# A nanobody against a fungal carrier domain, one mutation at a time

Our target was the carrier domain of N-(5-amino-5-carboxypentanoyl)-L-cysteinyl-D-valine synthase from Penicillium chrysogenum.

Target sequence: PPRSEIERSLCDIWAELLEMHPEEIGIYSDFFSLGGDSLKSTKLSFMIHESFNRAVSVSALFCHRTVEAQTHLILNDA

Starting nanobody, numbered sequentially along the chain: QVQLVESGGGLVQAGGSLRLSCAASGSISRILLMGWYRQAPGKQRELVAAIIGGDFLLYGDFVKGRFTISRGNAKNTVYLQMNSLSVEDTAVYYCAAATLTEDGEFTDYWGQGTQVTVSS

Predicted structure:
């Protein structure tokens, strides 16, 4: 389960993109194992920018594939 | 529904240029994303370039300034200018679009793909 507002917001974003309920997404779930692909990663990069005002590249999302890892990207890029 | 028509692919010598076009038709008012993805045999489809919203641009790392995505005069057309092509750019290039509904749901559309072959 998410432990912060950023983690919770990411779970909501992932749920929208993957057409899942937010509670089905754990913070260690792999975006691409849950059905993510390059188009959904493009959308995720955009939604992160819109929600957190952070620039996270698509290639960074391929390297940091979990909610937990992406939260660290968002916090560290600040 | 959105239909996507690609054009402009073909065979080109290494170092050469191609310009791909994609025109969207149908229910185009809700298109949020248009872009280009490519897939070489045995590889996953990967982002080449995308325009999201009015002006949010993303490029794949491999592009390294060689390719430029642009929007045509009509909002339903995008172009990909590809310069300094190498054999590693050989792939099927797909136009993609995504619409965003009032409910916040994306609907994705793909073109049929256009082959780009770069010869040495």
């Amino acid at each position: 389960p998410p432990r912060s507002e950023i983690e919770r917001s990411l779970c909501d974003i992932w749920a929208e993109l993957l057409e899942m309920h937010p509670e089905e997404i754990g913070i260690y779930s792999d975006f691409f194992s849950l059905g993510g692909d390059s188009l959904k990663s493009t959308k995720l990069s955009f939604m992160i920018h819109e929600s957190f005002n952070r620039a996270v590249s698509v290639s960074a999302l391929f390297c940091h594939r979990t909610v937990e890892a992406q939260t660290h990207l968002i916090l560290n890029d600040a | 529904q959105v239909q996507l028509v690609e054009s402009g692919g073909g065979l080109v010598q290494a170092g050469g240029s191609l310009r791909l076009s994609c025109a969207a038709s149908g229910s185009i008012s809700r298109i949020l994303l248009m872009g280009w993805y490519r897939q070489a045999p045995g590889k996953q489809r990967e982002l080449v370039a995308a325009i999201i919203g009015g002006d949010f641009l993303l490029y794949g790392d491999f592009v390294k300034g060689r390719f430029t995505i642009s929007r045509g005069n009509a909002k339903n057309t995008v172009y990909l200018q590809m310069n300094s092509l190498s054999v590693e750019d050989t792939a099927v290039y797909y136009c993609a679009a995504a619409t965003l509904t009032e409910d916040g749901e994306f609907t994705d559309y793909w073109g049929q793909g256009t082959q780009v072959t770069v010869s040495s």

Every structure and every effect on binding described here was computed by a predictive model, and none was measured.

## The binder's CDR1 and CDR2 loops

Let's talk about L32W. This mutation was predicted to help binding. In the starting design, L32 in the binder's CDR1 only grazed target F46, whereas tryptophan rested against both F46 and target K43. A broad ring can cover an aromatic neighbor and the hydrocarbon stem of a lysine, which plausibly explained the gain.

The interface also shifted elsewhere. Binder L47 picked up target T42, binder A96 met target L39, and binder F106 reached target E16. Backbone hydrogen bonds from binder R45 to target S38 and from binder E105 to target E16 disappeared. The L32W design became the incumbent, the best so far and the basis for the next trial.

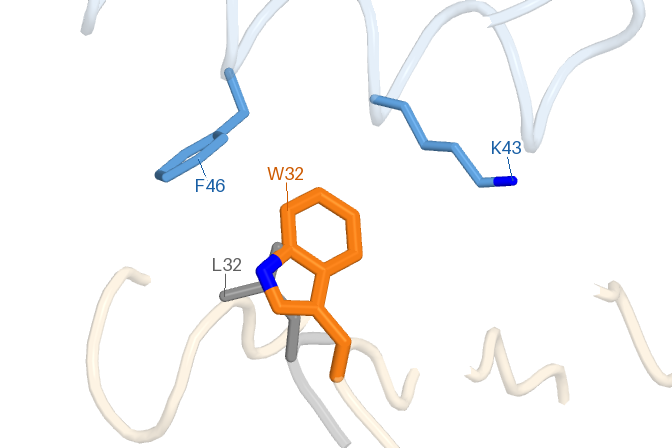
L32W beside target K43 and F46, with the old side chain in gray, the new one in orange and target residues in blue. These views use one predicted model apiece and draw its polar contacts as dashes; the text counts only contacts that most of the models share.

Next door in CDR1, the L33I variant's engagement with the target was predicted to remain steady. Leucine had leaned on target L39, while isoleucine leaned on target K43, and the recently gained contacts of binder L47 and A96 dropped away. A hydrophobic side chain of the same size apparently offered an even trade. The incumbent kept L33.

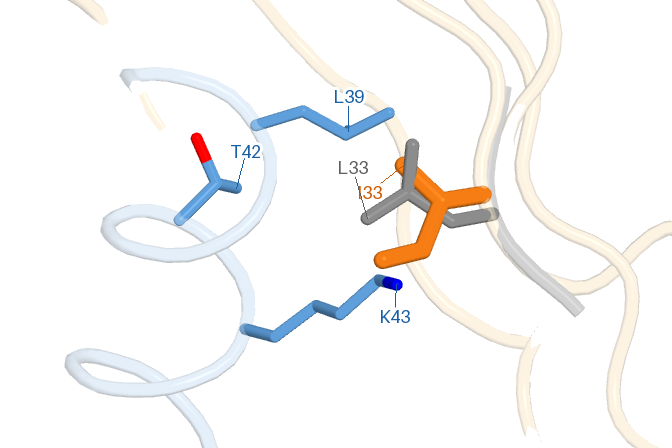
L33I with target L39, T42 and K43.

Following F56I, in CDR2, modelled affinity decreased relative to the incumbent. Phenylalanine had spanned target F46 and H49, but isoleucine reached only F46. Binder L47 also lost target T42, and binder F106 lost target E16. The longer, flatter ring probably suited this aromatic patch better than a short branched chain, and F56 stayed.

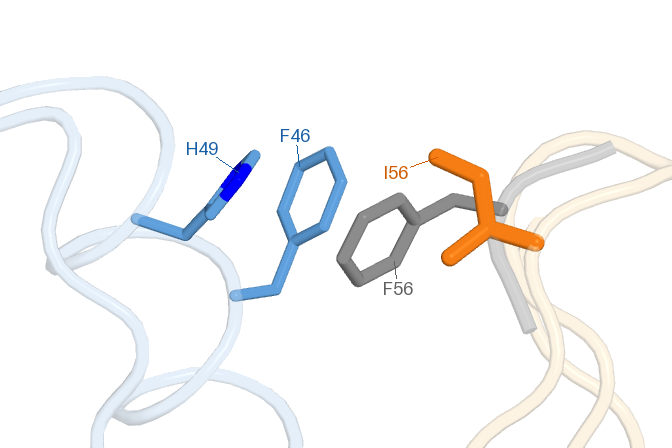
F56I with target F46 and H49.

## Around target L39 and K43

In silico, A96F was expected to lower affinity sharply. Alanine, at the base of CDR3, had tucked its methyl group against target L39. With phenylalanine there, the binder could not be placed reliably on the target, so we had no trustworthy new contacts to read. A reasonable inference was that the ring needed more room than the site offered. The mutation was dropped.

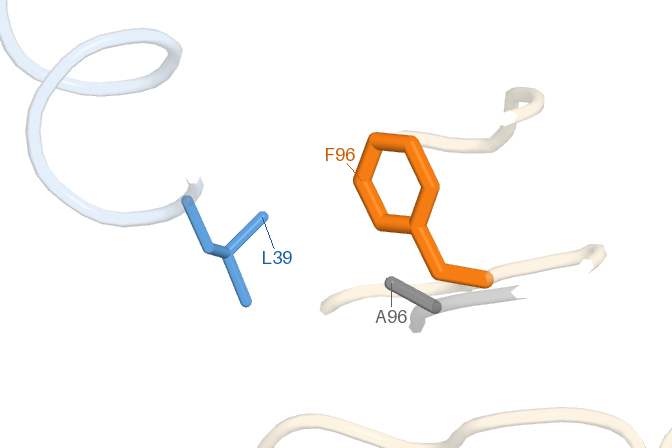
A96F with target L39.

The next trial was W32E, and the binder was predicted to be looser than the incumbent. Tryptophan had covered target K43 and F46, while glutamate held no lasting contact with the target. Binder L33 gained target T42, but binder L47 lost it, and binder F106 lost target E16. You might have expected an acid to pair with the nearby lysine, yet this CDR1 position seemed to favor nonpolar surface. W32 remained.

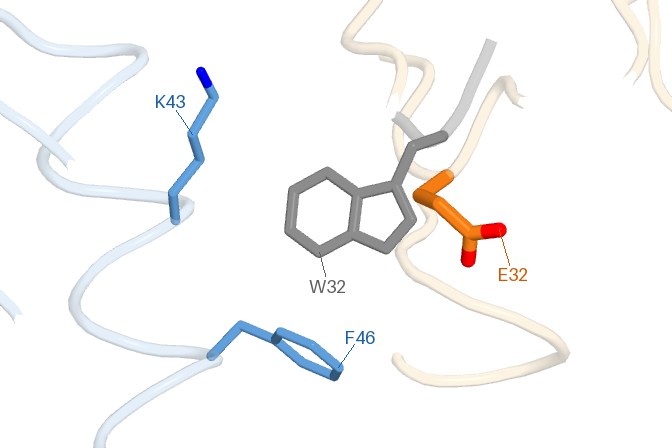
W32E with target K43 and F46.

Predicted affinity for the A96L variant went down steeply. Alanine's contact with target L39 again gave way to a complex too uncertain to interpret. Leucine is flexible and has no ring, so its sharing phenylalanine's fate pointed to bulk as the likely problem. The incumbent kept its alanine.

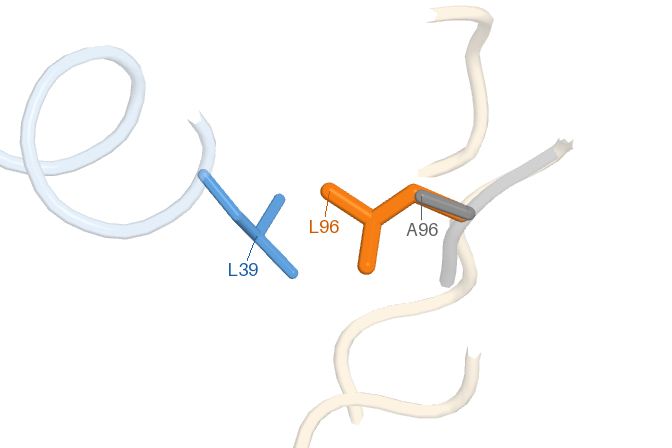
A96L laid onto the earlier design's pose, with target L39.

Let's turn to D108T, further along CDR3. It was predicted to hurt binding badly. In the incumbent, aspartate lay against target L39 and formed salt bridges with target K40 and K43, although it also sat near the like charge of target D37. Threonine left the model without a dependable binding arrangement. Removing the charge would have relieved any repulsion from D37, but giving up the lysines presumably cost much more. D108 stayed.

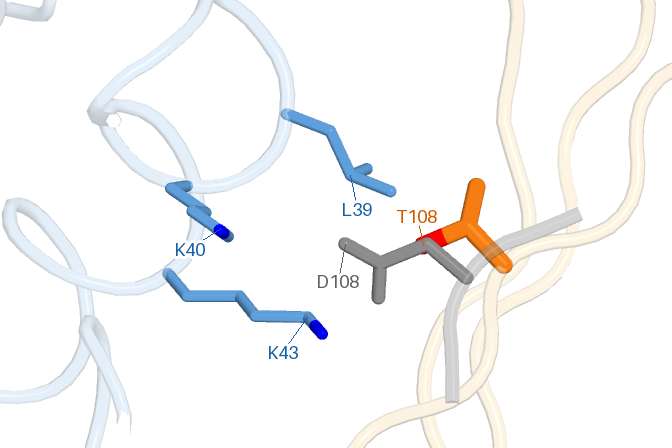
D108T with target L39, K40 and K43.

The D108E variant's modelled engagement with the target faded drastically. Glutamate kept the negative charge, yet no reliable complex emerged in which to look for the old salt bridges. Charge alone therefore seemed insufficient. The extra methylene may have carried the carboxylate beyond the spot where it could serve target K40 and K43 together. The incumbent was unchanged.

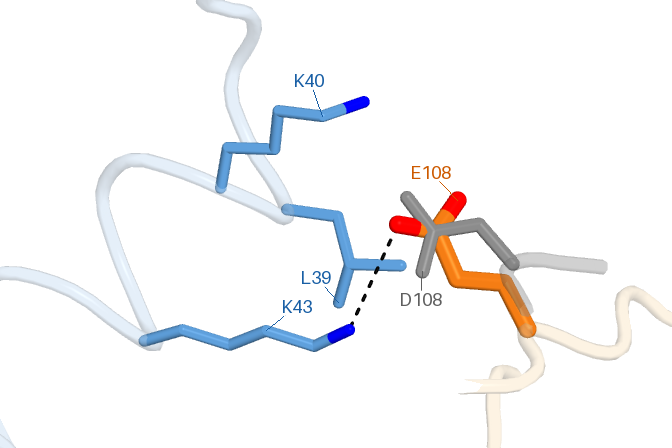
D108E with target L39, K40 and K43.

After D108Y, computed affinity fell far below that of the incumbent. Tyrosine might have offered target L39 more surface, but it removed the charge facing the lysines and added bulk, and the binder's placement was again uncertain. Taken together, the substitutions here suggested a need for a side chain both short and acidic. Aspartate was retained.

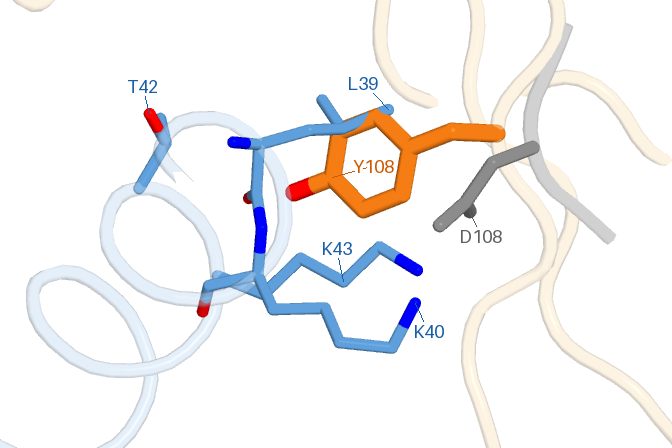
D108Y laid onto the earlier design's pose, with target L39, K40, T42 and K43.

Back in CDR1, the calculations indicated that L33F should lower affinity greatly. Leucine had fitted against target L39, whereas the phenylalanine variant yielded no convincing complex. Since isoleucine had been tolerated, the likely difficulty was the size or rigid shape of the ring. Notice that an aromatic residue had been favored just next door, at position 32. L33 stayed.

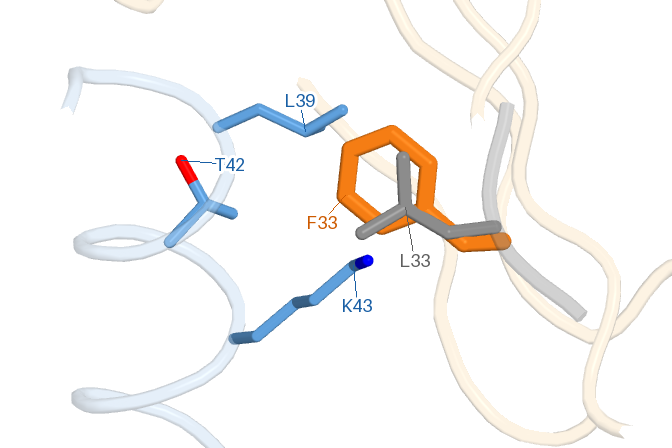
L33F with target L39, T42 and K43.

For A98W, in CDR3, the prediction was a looser binder than the incumbent. Alanine had scarcely reached target K43, and tryptophan did settle against it, while binder L33 gained target T42. However, binder W32 lost its hold on target K43 and F46, and binder A96 lost target L39. The tryptophans may have competed for the same stretch of surface, with the newcomer displacing more useful packing. This mutation was set aside.

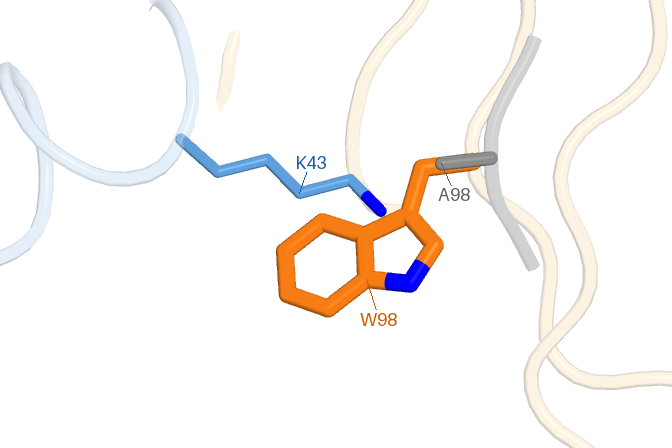
A98W with target K43.

## CDR2 beside target T42

Predicted affinity for the A50S variant went up. Both alanine and serine only brushed target T42, and binder L47 lost its packing against that same threonine. Serine added a hydroxyl group with little extra bulk, but the contacts did not explain the improvement. A50S was carried forward, making L32W+A50S the incumbent.

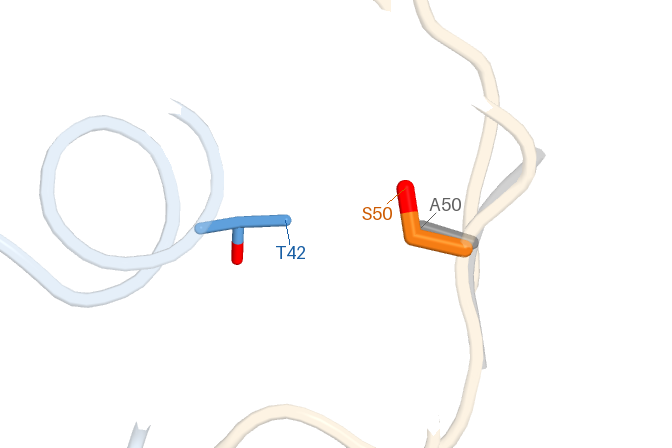
A50S with target T42.

## Along the binder's CDR3 loop

Let's talk about F106H. It was predicted to help binding. Phenylalanine had rested on target L17 and K43. Histidine gave up that packing, lay against target E16, and formed hydrogen bonds with both E16 and K43. Its ring nitrogens can donate and accept hydrogen bonds, which probably suited a site between an acid and a base better than a pure hydrocarbon ring did. The incumbent became L32W+A50S+F106H.

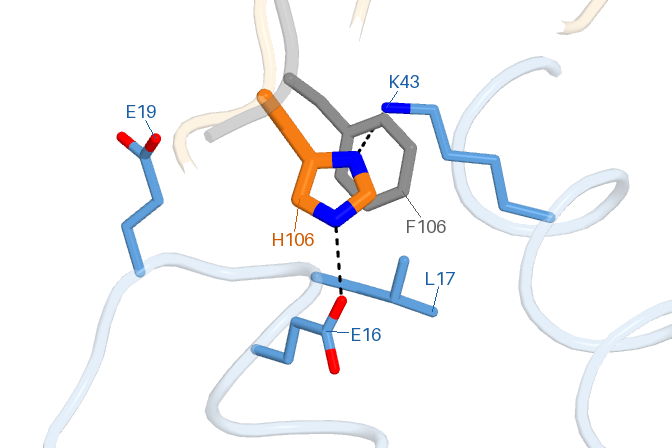
F106H with target E16, L17, E19 and K43.

The A97V variant's engagement with the target was expected to remain about the same. Alanine had made only glancing contact with target L39, and valine made no persistent contact at all. Binder H106 gained some packing against target K43, without a clear benefit. Position 97 seemed to contribute little directly, and the incumbent kept alanine.

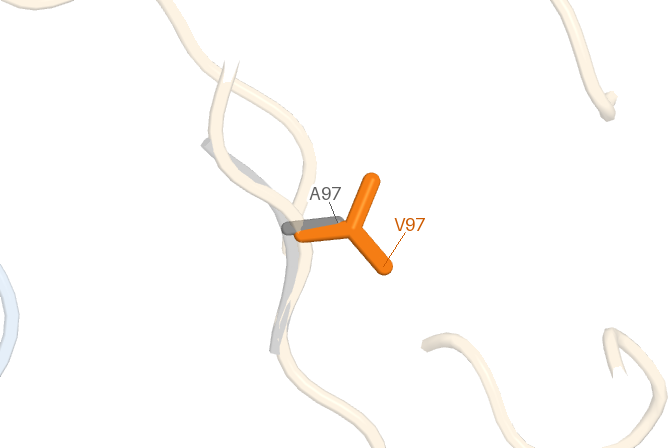
A97V, with no target residue close enough to be drawn.

Following E105R, predicted affinity was maintained at about the incumbent's level. Swapping an acid for a base near target E19 might have looked attractive on paper, but glutamate and arginine alike only skimmed that residue. Water screens loosely associated charges, which may have been why even a reversal mattered so little. E105 stayed.

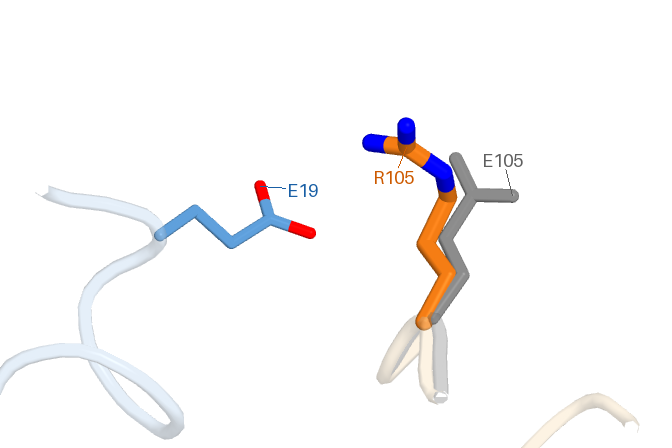
E105R with target E19.

In silico, H106V was expected to lower affinity severely. Histidine's hydrogen bonds to target E16 and K43 vanished, along with its packing on E16, and valine made only faint contact with target E19 and K43. Valine lacked both the reach of the rings tried here and the polar atoms of histidine, a plausible reason for so large a loss. H106 was retained.

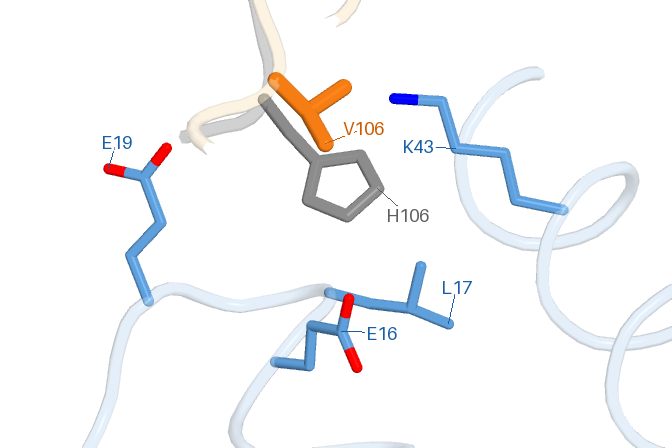
H106V with target E16, L17, E19 and K43.

## The interface as a whole

The best design overall was L32W+A50S+F106H. It was predicted to bind far better than the starting nanobody, and its interface was modelled with confidence.

Final sequence: QVQLVESGGGLVQAGGSLRLSCAASGSISRIWLMGWYRQAPGKQRELVASIIGGDFLLYGDFVKGRFTISRGNAKNTVYLQMNSLSVEDTAVYYCAAATLTEDGEHTDYWGQGTQVTVSS

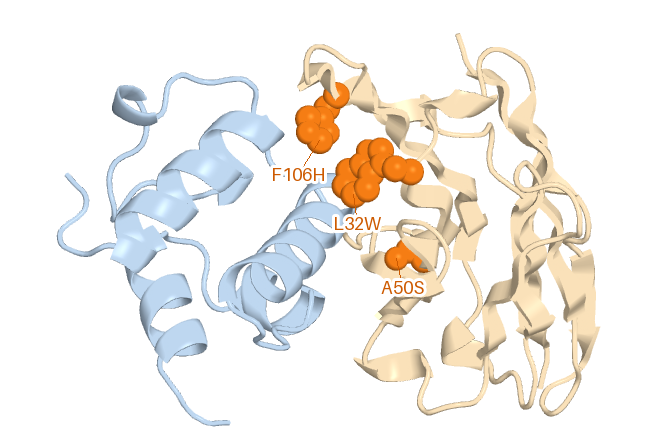
The whole final complex, with the target in pale blue, the binder in pale orange and the side chains of L32W+A50S+F106H as orange spheres.

So what did this target want from a binder? Around target F46, the predictions favored broad nonpolar surfaces: tryptophan at binder position 32, reaching across to target K43, and phenylalanine at 56, reaching to target H49. Around target L39, they favored more modest side chains, with alanine at binder position 96 and leucine, or about equally isoleucine, at 33.

Among the target's charged residues, the predictions favored closely fitted polar partners. Aspartate at binder position 108 paired with target K40 and K43, and histidine at 106 linked target E16 and K43. Serine was preferred to alanine at binder position 50, for reasons that remained unclear. Binder Y37, L47, I52, D61 and W110 also contacted the target, but they were never varied, so their preferences went untested.

The predictions argued most strongly against added bulk at binder positions 33 and 96, against replacing D108 even with glutamate, and against valine at 106. They also disfavored glutamate at 32, isoleucine at 56, and a tryptophan at 98 alongside W32. The favored binder put aromatic rings over target F46, kept positions 33 and 96 compact beside target L39, and met the target's lysines with a short acid and a polar ring.